# Mutational analysis of a nanobody designed against toxin Y4kP

Target, toxin Y4kP from Terasakiella (possibly a single domain): MQIIWLSSAQNDLRLIRDYIFTENPQAAKKVALRLLDKTKMLADMPEMGRSGRVNGTKELVFQDIPFIVVYQLTTEHIEVLRILHTSQKWPDEF

Starting nanobody (VHH): QVQLQESGGGLVQAGGSLRLSCAASGNVRGLNVMGWYRQAPGKEREFVAAIDRSGTTNYADSVKGRFTISRDNAKNTVYLQMNSLKPEDTAVYYCASGGRKYWGQGTQVTVSS

The predicted pose of the binder on its target:
């Protein structure tokens, strides 16, 4: 199943990576790869995320990093909507 | 084409354990992630656990701490160790991969109280 990263999620990933990079370039790389690697699992197991806080979304949760990948599953593809920090307030809609 | 074959289901008392196996055959080279779904009577199919070739796992909240997924890449086989079983775990368990493309026929797990 195809994975489409919306511009909002691409921006989230870039900002997370850039923020961490100023303090720890190795950590920035590890976090970015961790986010990308688990998101790629969706292509084979699109329903593995938990039901999201925002109606109609699903969430990939990580035990080892403080981020959540928010995605939406359609009949044809997977749309990655946002990457949020676990301490952030969640919007009412994306 | 890929074929998935489940085994290891059965009847067990609450608190007991079972181990499910899923063997993949055919053109398995393109498969990275394999995993398990389950469907109880009158309920929608739900995700249980998944594992990729590198050993990265993901679990449904309802089974975390009780179920362990593992993988033998040489045998193209995935295992689901189910401990501390509850009547709520009663379902047909399906092995799946390739998005929604490849499914096993299912194996019944029944947990009696």
């Amino acid at each position: 199943m195809q994975i489409i990263w919306l511009s909002s999620a691409q921006n989230d990933l870039r900002l997370i990576r850039d923020y961490i990079f100023t303090e720890n370039p190795q950590a920035a790389k590890k976090v970015a790869l961790r986010l990308l690697d688990k998101t790629k699992m969706l292509a084979d197991m699109p329903e593995m995320g938990r039901s999201g806080r925002v109606n109609g979304t699903k969430e990939l949760v990580f035990q080892d990093i403080p981020f959540i990948v928010v995605y939406q599953l359609t009949t044809e593809h997977i749309e990655v909507l946002r990457i949020l920090h676990t301490s952030q307030k969640w919007p009412d809609e994306f | 084409q890929v074929q998935l074959q489940e085994s290891g289901g059965g009847l067990v008392q609450a608190g007991g354990s079972l181990r499910l196996s899923c063997a993949a055959s055919g053109n398995v080279r393109g498969l990275n992630v394999m995993g398990w779904y389950r469907q109880a009577p009158g309920k929608e199919r739900e995700f249980v656990a998944a594992i990729d070739r590198s050993g990265t796992t993901n679990y449904a909240d309802s089974v975390k701490g009780r179920f362990t997924i593992s993988r033998d890449n040489a045998k193209n086989t995935v295992y689901l160790q189910m401990n501390s079983l509850k009547p709520e775990d009663t379902a047909v368990y399906y092995c799946a991969s390739g998005g929604r493309k490849y499914w096993g026929q299912g194996t019944q797990v029944t947990v009696s109280s």

The site spans a helical stretch of the target, carrying Lys38, Met41 and Asp44, and the following loop, carrying Met45, Glu47 and Met48. The three methionines offer a hydrophobic surface flanked by charges. The starting nanobody meets it with all three complementarity-determining regions (CDRs) and with framework residues Tyr37, Arg45 and Phe47.

Each effect below rests on a computed assessment of a predicted complex, so neither structures nor outcomes are measured. Numbering is sequential along each chain and follows no antibody scheme. All mutations are in the nanobody, and each mutant is built on and compared with the current lead, initially the starting design.

## 1. Ser97Arg

Ser97, in CDR3, only grazes target Asp44. The mutant ranks about level with the starting design and is set aside. Arg97 finds no lasting partner. Nanobody Asp61 gains a salt bridge to target Arg50, but other contacts go, including the salt bridge from nanobody Arg45 to target Glu47, so gains and losses may cancel.

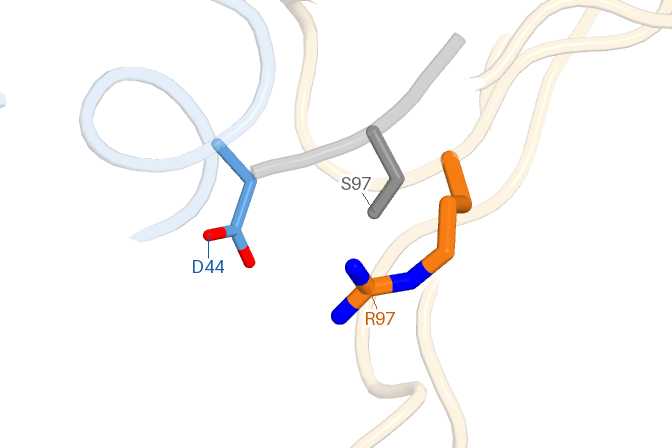
Ser97Arg near target Asp44, with the old side chain gray, the new one orange and target residues blue. In every panel, a dashed line is a polar contact in that particular model; some don't hold up in repeat predictions, and the text doesn't count them.

## 2. Val33Ser + Ala50Val + Asn58Leu + Gly99Val

Val33 lies against target Met41, Asp44 and Met45, and Ala50 against Met45. Asn58 hydrogen-bonds to target Lys38 and the Met48 backbone, while Gly99 pairs its backbone with those of target Ala43 and Asp44.

The combination ranks worse and is dropped. It has no reliable predicted pose. Losing Val33's hydrophobic surface or Asn58's polar group could be responsible, but no mutation is isolated.

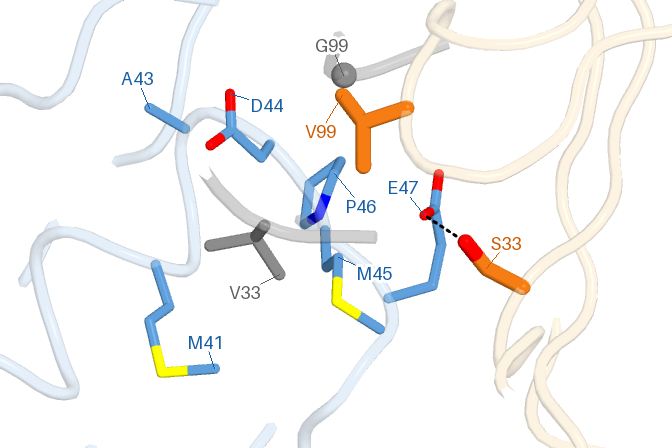
Gly99Val and Val33Ser with target Met41 and Ala43 through Glu47.

## 3. Val33Asp

Besides resting between target Met41 and Met45, this CDR1 valine hydrogen-bonds to target Asp44 through its backbone. Aspartate is expected to hurt and is not kept. The complex cannot be modelled with confidence, plausibly because a carboxylate is costly to bury among methionines and would repel Asp44.

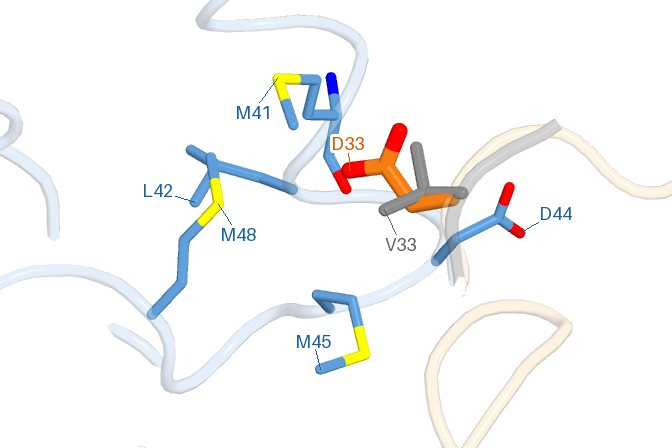
Val33Asp laid onto the earlier pose, with target Met41, Asp44, Met45 and Met48.

## 4. Gly98Arg

Gly98, in CDR3, brushes target Ala43 and Asp44. The mutant ranks better and becomes the current lead. Arg98 makes only marginal contact with Asp44, while nanobody Arg45 loses its salt bridge and Phe47 and Ala50 loosen from target Met45. These contacts do not explain the gain. Positive charge near an acidic patch, or a less flexible loop, may contribute.

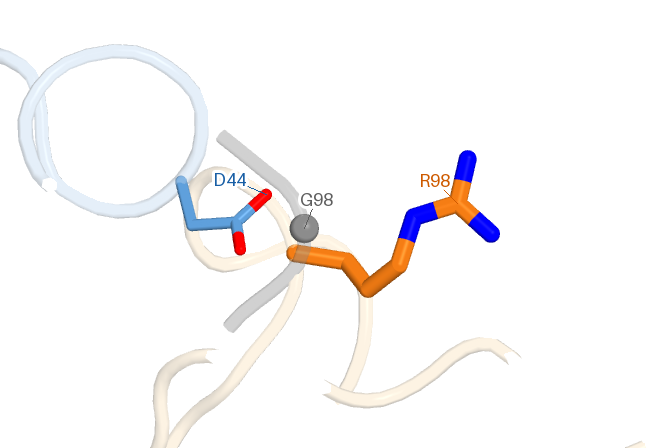
Gly98Arg beside target Asp44.

## 5. Ala96Leu

Ala96, at the base of CDR3, makes slight contact with target Met45. Leucine ranks worse, so alanine stays. The larger side chain still only skims Met45, which suggests that it adds bulk without useful packing.

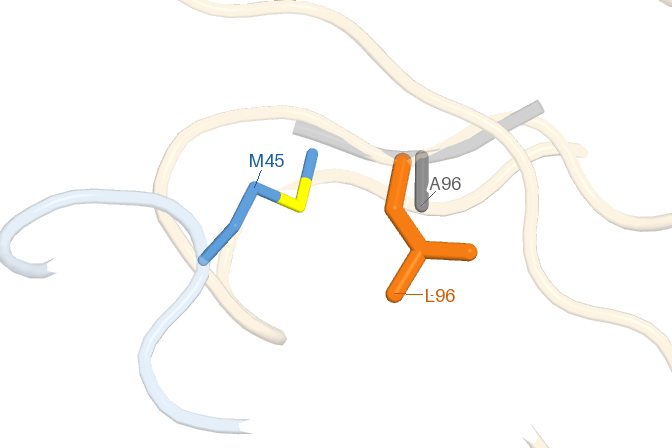
Ala96Leu beside target Met45.

## 6. Leu31Ile

Leu31, in CDR1, has no persistent contact with the target. The ranking is essentially unchanged and the current lead stands. Ile31 is equally detached, as might be expected of a conservative swap outside the interface.

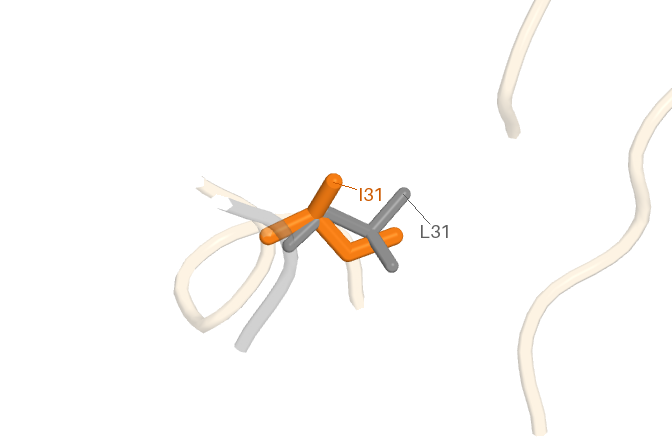
Leu31Ile, with no target residue close enough to draw.

## 7. Leu31Phe + Asp52Thr + Arg98Ser + Gly99Ser

Leu31 is clear of the target, Asp52 grazes target Met41 and Arg98 grazes target Asp44. Gly99 forms a backbone hydrogen bond with that aspartate.

Together the mutations are expected to hurt, and none is retained. No dependable pose emerges. Removing the previously favorable Arg98 is one possible cause among the four.

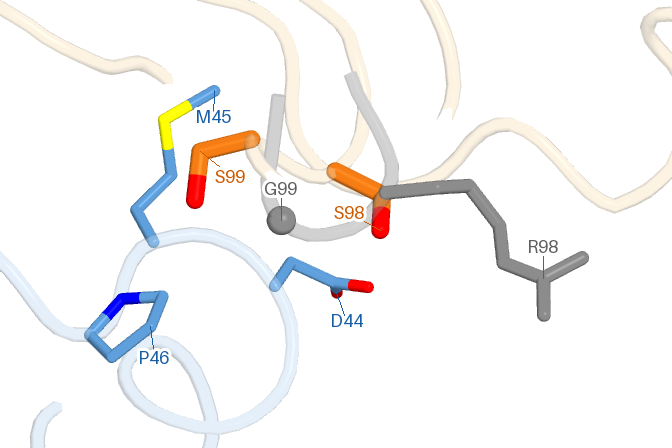
Gly99Ser and Arg98Ser with target Asp44, Met45 and Pro46.

## 8. Val33Asp

This mutation is now made alongside Arg98, with Val33 still contacting target Met41, Asp44 and Met45. It ranks far worse and is discarded. The pose is again uncertain, and the agreement between two backgrounds supports the inference that this hydrophobic spot disfavors negative charge.

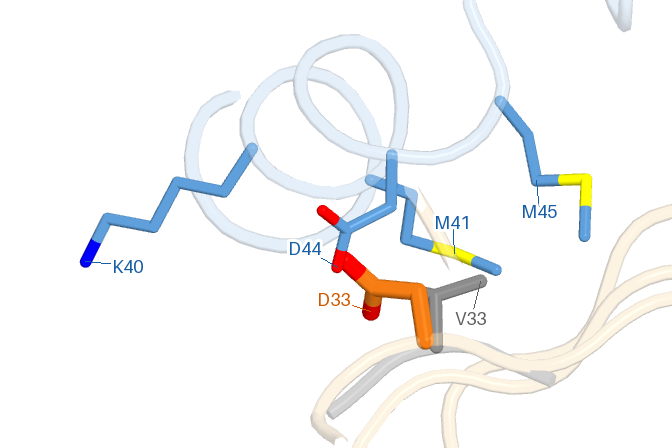
Val33Asp laid onto the earlier pose, with target Lys40, Met41, Asp44 and Met45.

## 9. Asn32Thr + Ala50Gly + Gly99Ala + Arg100Pro

Asn32 lightly touches target Asp44, as Ala50 does target Met41 and Met45. Gly99 holds its backbone bond to Asp44, and Arg100 forms a salt bridge with target Glu47.

The mutant ranks far below the current lead, which is kept. Its placement on the target is unresolved. Proline cannot make the salt bridge and could distort CDR3, although the other mutations may share the blame.

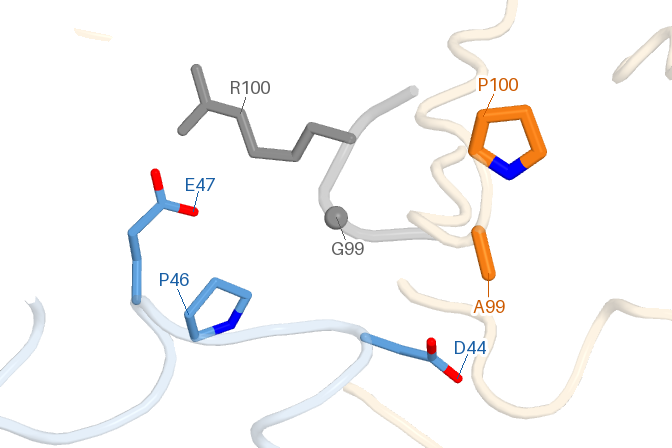
Gly99Ala and Arg100Pro laid onto the earlier pose, with target Asp44, Pro46 and Glu47.

## 10. Arg98Lys

Arg98 sits at the fringe of target Asp44. Lysine makes no appreciable difference to the ranking, and arginine remains. Lys98 has the same faint contact, suggesting that either long, positive side chain serves here.

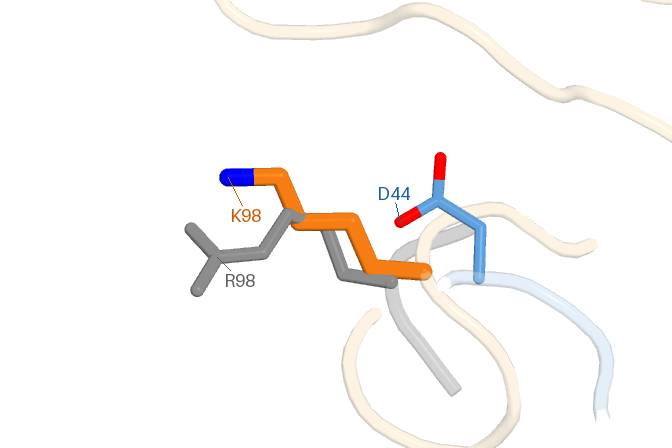
Arg98Lys beside target Asp44.

## 11. Ile51Val

Ile51, in CDR2, makes glancing contact with target Met41. The mutant ranks about the same and is not adopted. Val51 keeps that contact, so the methyl group removed seems to matter little.

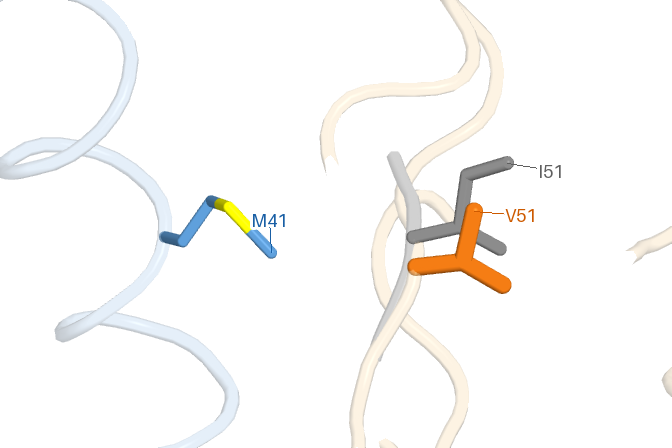
Ile51Val beside target Met41.

## 12. Gly35Lys

Gly35, at the end of CDR1, lies just within reach of target Met45. Lysine is expected to hurt greatly and is rejected. There is no trustworthy pose to inspect, but a long, charged side chain probably finds no room where glycine lets Met45 approach.

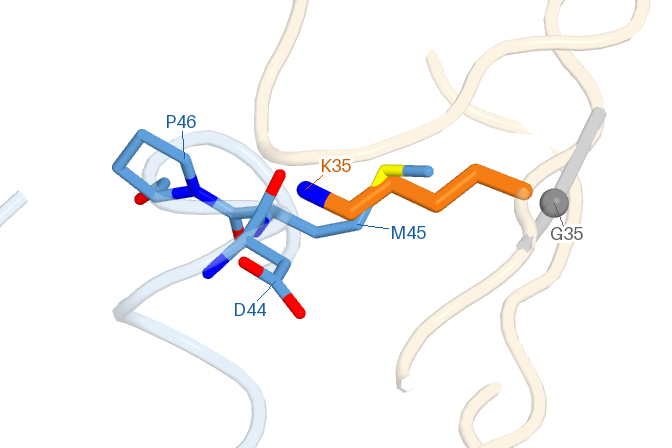
Gly35Lys laid onto the earlier pose, with target Asp44, Met45 and Pro46.

## 13. Thr56Ile

Thr56, in CDR2, rests on target Met41. Isoleucine is expected to help, and this mutant takes over as the current lead. Ile56 keeps the Met41 contact and extends to target Asp37 and Lys38. Trading a hydroxyl for more hydrocarbon likely covers the helix better, since even charged residues offer nonpolar carbons to pack against.

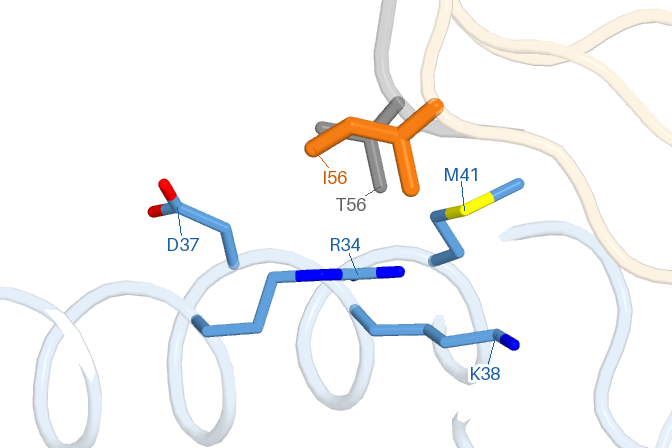
Thr56Ile with target Arg34, Asp37, Lys38 and Met41.

## 14. Ile56Tyr + Ala96Val + Ser97Asn + Gly99Ser

Ile56 covers target Asp37, Lys38 and Met41. Ala96 and Ser97 skim target Met45, and Gly99 bonds to the backbone of target Asp44.

This set ranks far worse and is abandoned. The prediction settles on no convincing pose. Tyrosine may be too large for the helix face, or position 96 may be crowded, but these effects cannot be separated.

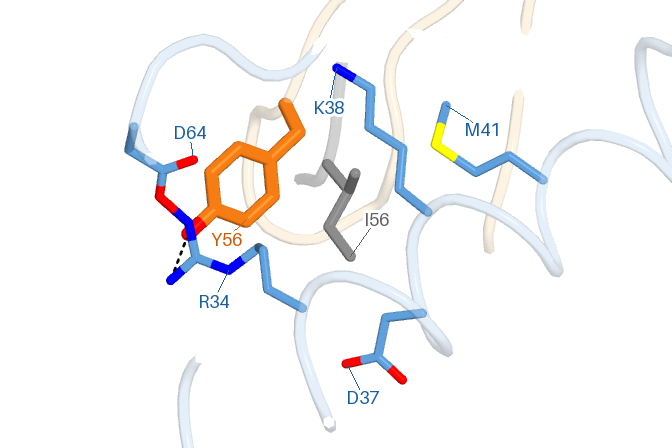
Ile56Tyr with target Arg34, Asp37, Lys38, Met41 and Asp64.

## 15. Ile51Phe

Ile51 has only its marginal contact with target Met41. With phenylalanine the design ranks far worse, so isoleucine is retained. No credible pose results. This position usually points into the nanobody's core, so a ring may displace CDR2 where the smaller valine is tolerated.

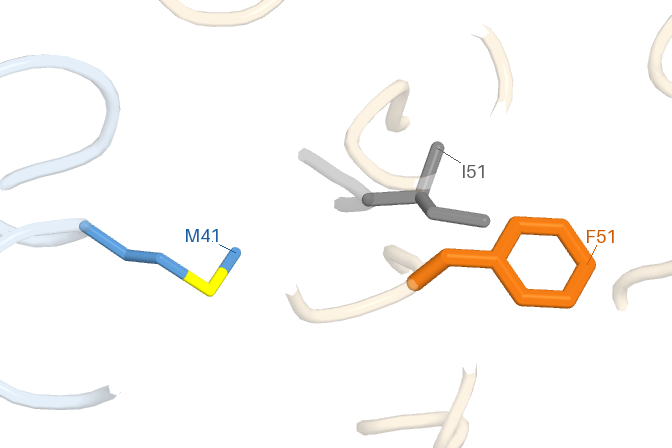
Ile51Phe beside target Met41.

## 16. Ile56Leu + Ala96Val + Ser97Tyr + Gly99Lys

Ile56 lies across target Asp37, Lys38 and Met41, Ala96 and Ser97 border target Met45, and Gly99 pairs with the backbone of target Asp44.

The mutant ranks worse, leaving the current lead in place. Leu56 reaches the same residues as isoleucine, Val96 presses on Met45, and Tyr97 has no stable contact. Lys99 keeps the backbone bond and lies against target Ala43 and Asp44. The contacts give no clear reason for the decline, though enlarging residue 96 is also unfavorable in mutant 5.

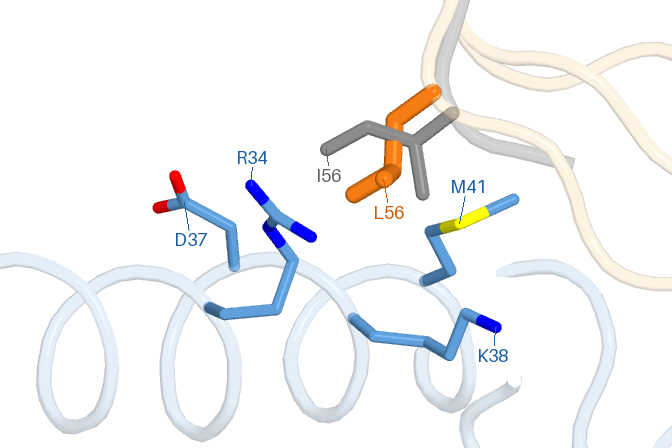
Ile56Leu with target Arg34, Asp37, Lys38 and Met41.

## 17. Gly99Ser

Gly99 contributes its backbone hydrogen bond to target Asp44. Serine alone ranks better and is carried into the current lead. Ser99 preserves that bond, packs against target Met45 and hydrogen-bonds to target Glu47, while nanobody Arg100 gains contact with target Met1. A small hydroxyl side chain appears to suit this junction of hydrophobic and acidic surface. The poor showing of mutants 7 and 14, which also contain it, therefore probably involves their other mutations.

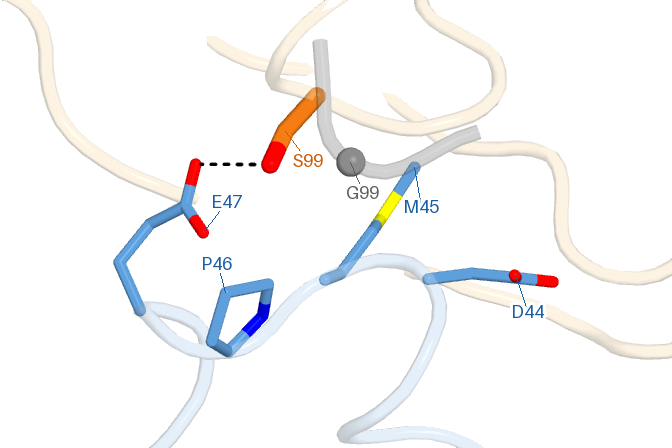
Gly99Ser with target Asp44, Met45, Pro46 and Glu47.

## 18. Gly30Asp + Asp52Ser + Ser54Lys + Ser97Val

Gly30 and Ser54 have no regular target contact. Asp52 now lies against target Met41, and Ser97 brushes target Met45.

The combination is expected to help, and all four mutations enter the current lead. Lys54 forms a salt bridge with target Asp37, and Ser52 keeps the Met41 contact without a negative charge. Asp30 remains off the target and Val97 stays peripheral. A better charge match between CDR2 and the helix is a plausible reason, but no mutation can be credited individually.

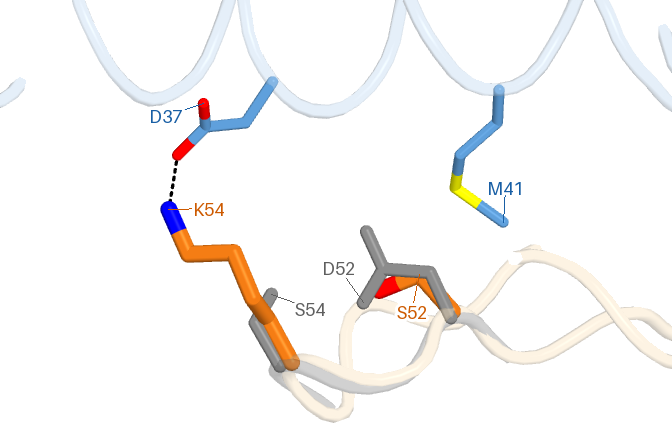
Asp52Ser and Ser54Lys with target Asp37 and Met41.

## 19. Arg98Gly

Arg98 still makes only slight contact with target Asp44. Restoring glycine ranks worse, so arginine is kept. Gly98 has no steady contact. Nanobody Val33 and Ser99 lose their backbone bonds to Asp44, and Ser99 leaves target Met45. A different Ser99 bond to Asp44 and added packing of nanobody Tyr37 and Arg100 on target Glu47 apparently do not compensate. Arg98 may thus act indirectly, by positioning its neighbors.

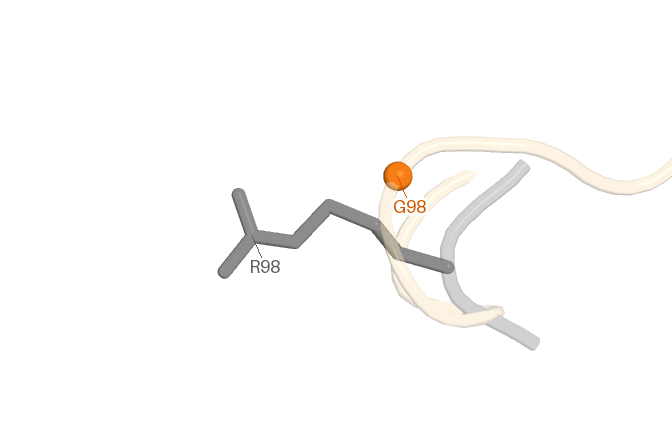
Arg98Gly with the previous binder laid onto the new pose and no target residue close enough to draw.

## The resulting design

Mutant 18 is the best design overall, carrying Gly30Asp + Asp52Ser + Ser54Lys + Thr56Ile + Ser97Val + Gly98Arg + Gly99Ser. It ranks far better than the starting nanobody, and its interface is predicted with confidence.

Final sequence: QVQLQESGGGLVQAGGSLRLSCAASGNVRDLNVMGWYRQAPGKEREFVAAISRKGITNYADSVKGRFTISRDNAKNTVYLQMNSLKPEDTAVYYCAVRSRKYWGQGTQVTVSS

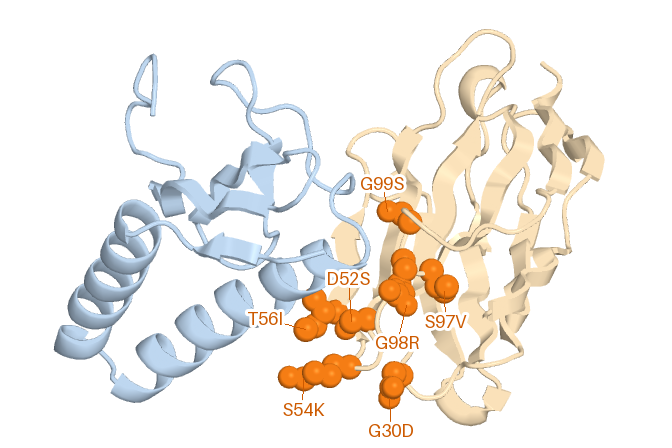
The final complex, with the target pale blue, the binder pale orange and side chains that differ from the start as orange spheres.

## What the target wants from a binder

The predictions favor hydrophobic cover for the target's methionines: nanobody Val33 on Met41 and Met45, Ile56 on Met41 and the adjoining helix, Tyr37 on Met45 and Phe47 on Met48.

Around this core they favor matched polar partners. Nanobody Lys54, Arg100 and Asp61 form salt bridges with target Asp37, Glu47 and Arg50, respectively, though none is tested alone. Nanobody Asn58 and the Thr57 backbone hydrogen-bond to target Lys38, while Tyr37 and Ser99 do so to target Glu47. The backbones of nanobody Val33 and Ser99 hold target Asp44. Position 99 suits a small hydroxyl side chain, and position 98 a long, positive one despite little direct contact.

On the nanobody, the predictions disfavor aspartate at 33, lysine at 35, phenylalanine at 51, leucine at 96 and glycine at 98. The general pattern is to keep charge and extra bulk out of the close-fitting center and to place complementary charges at the rim.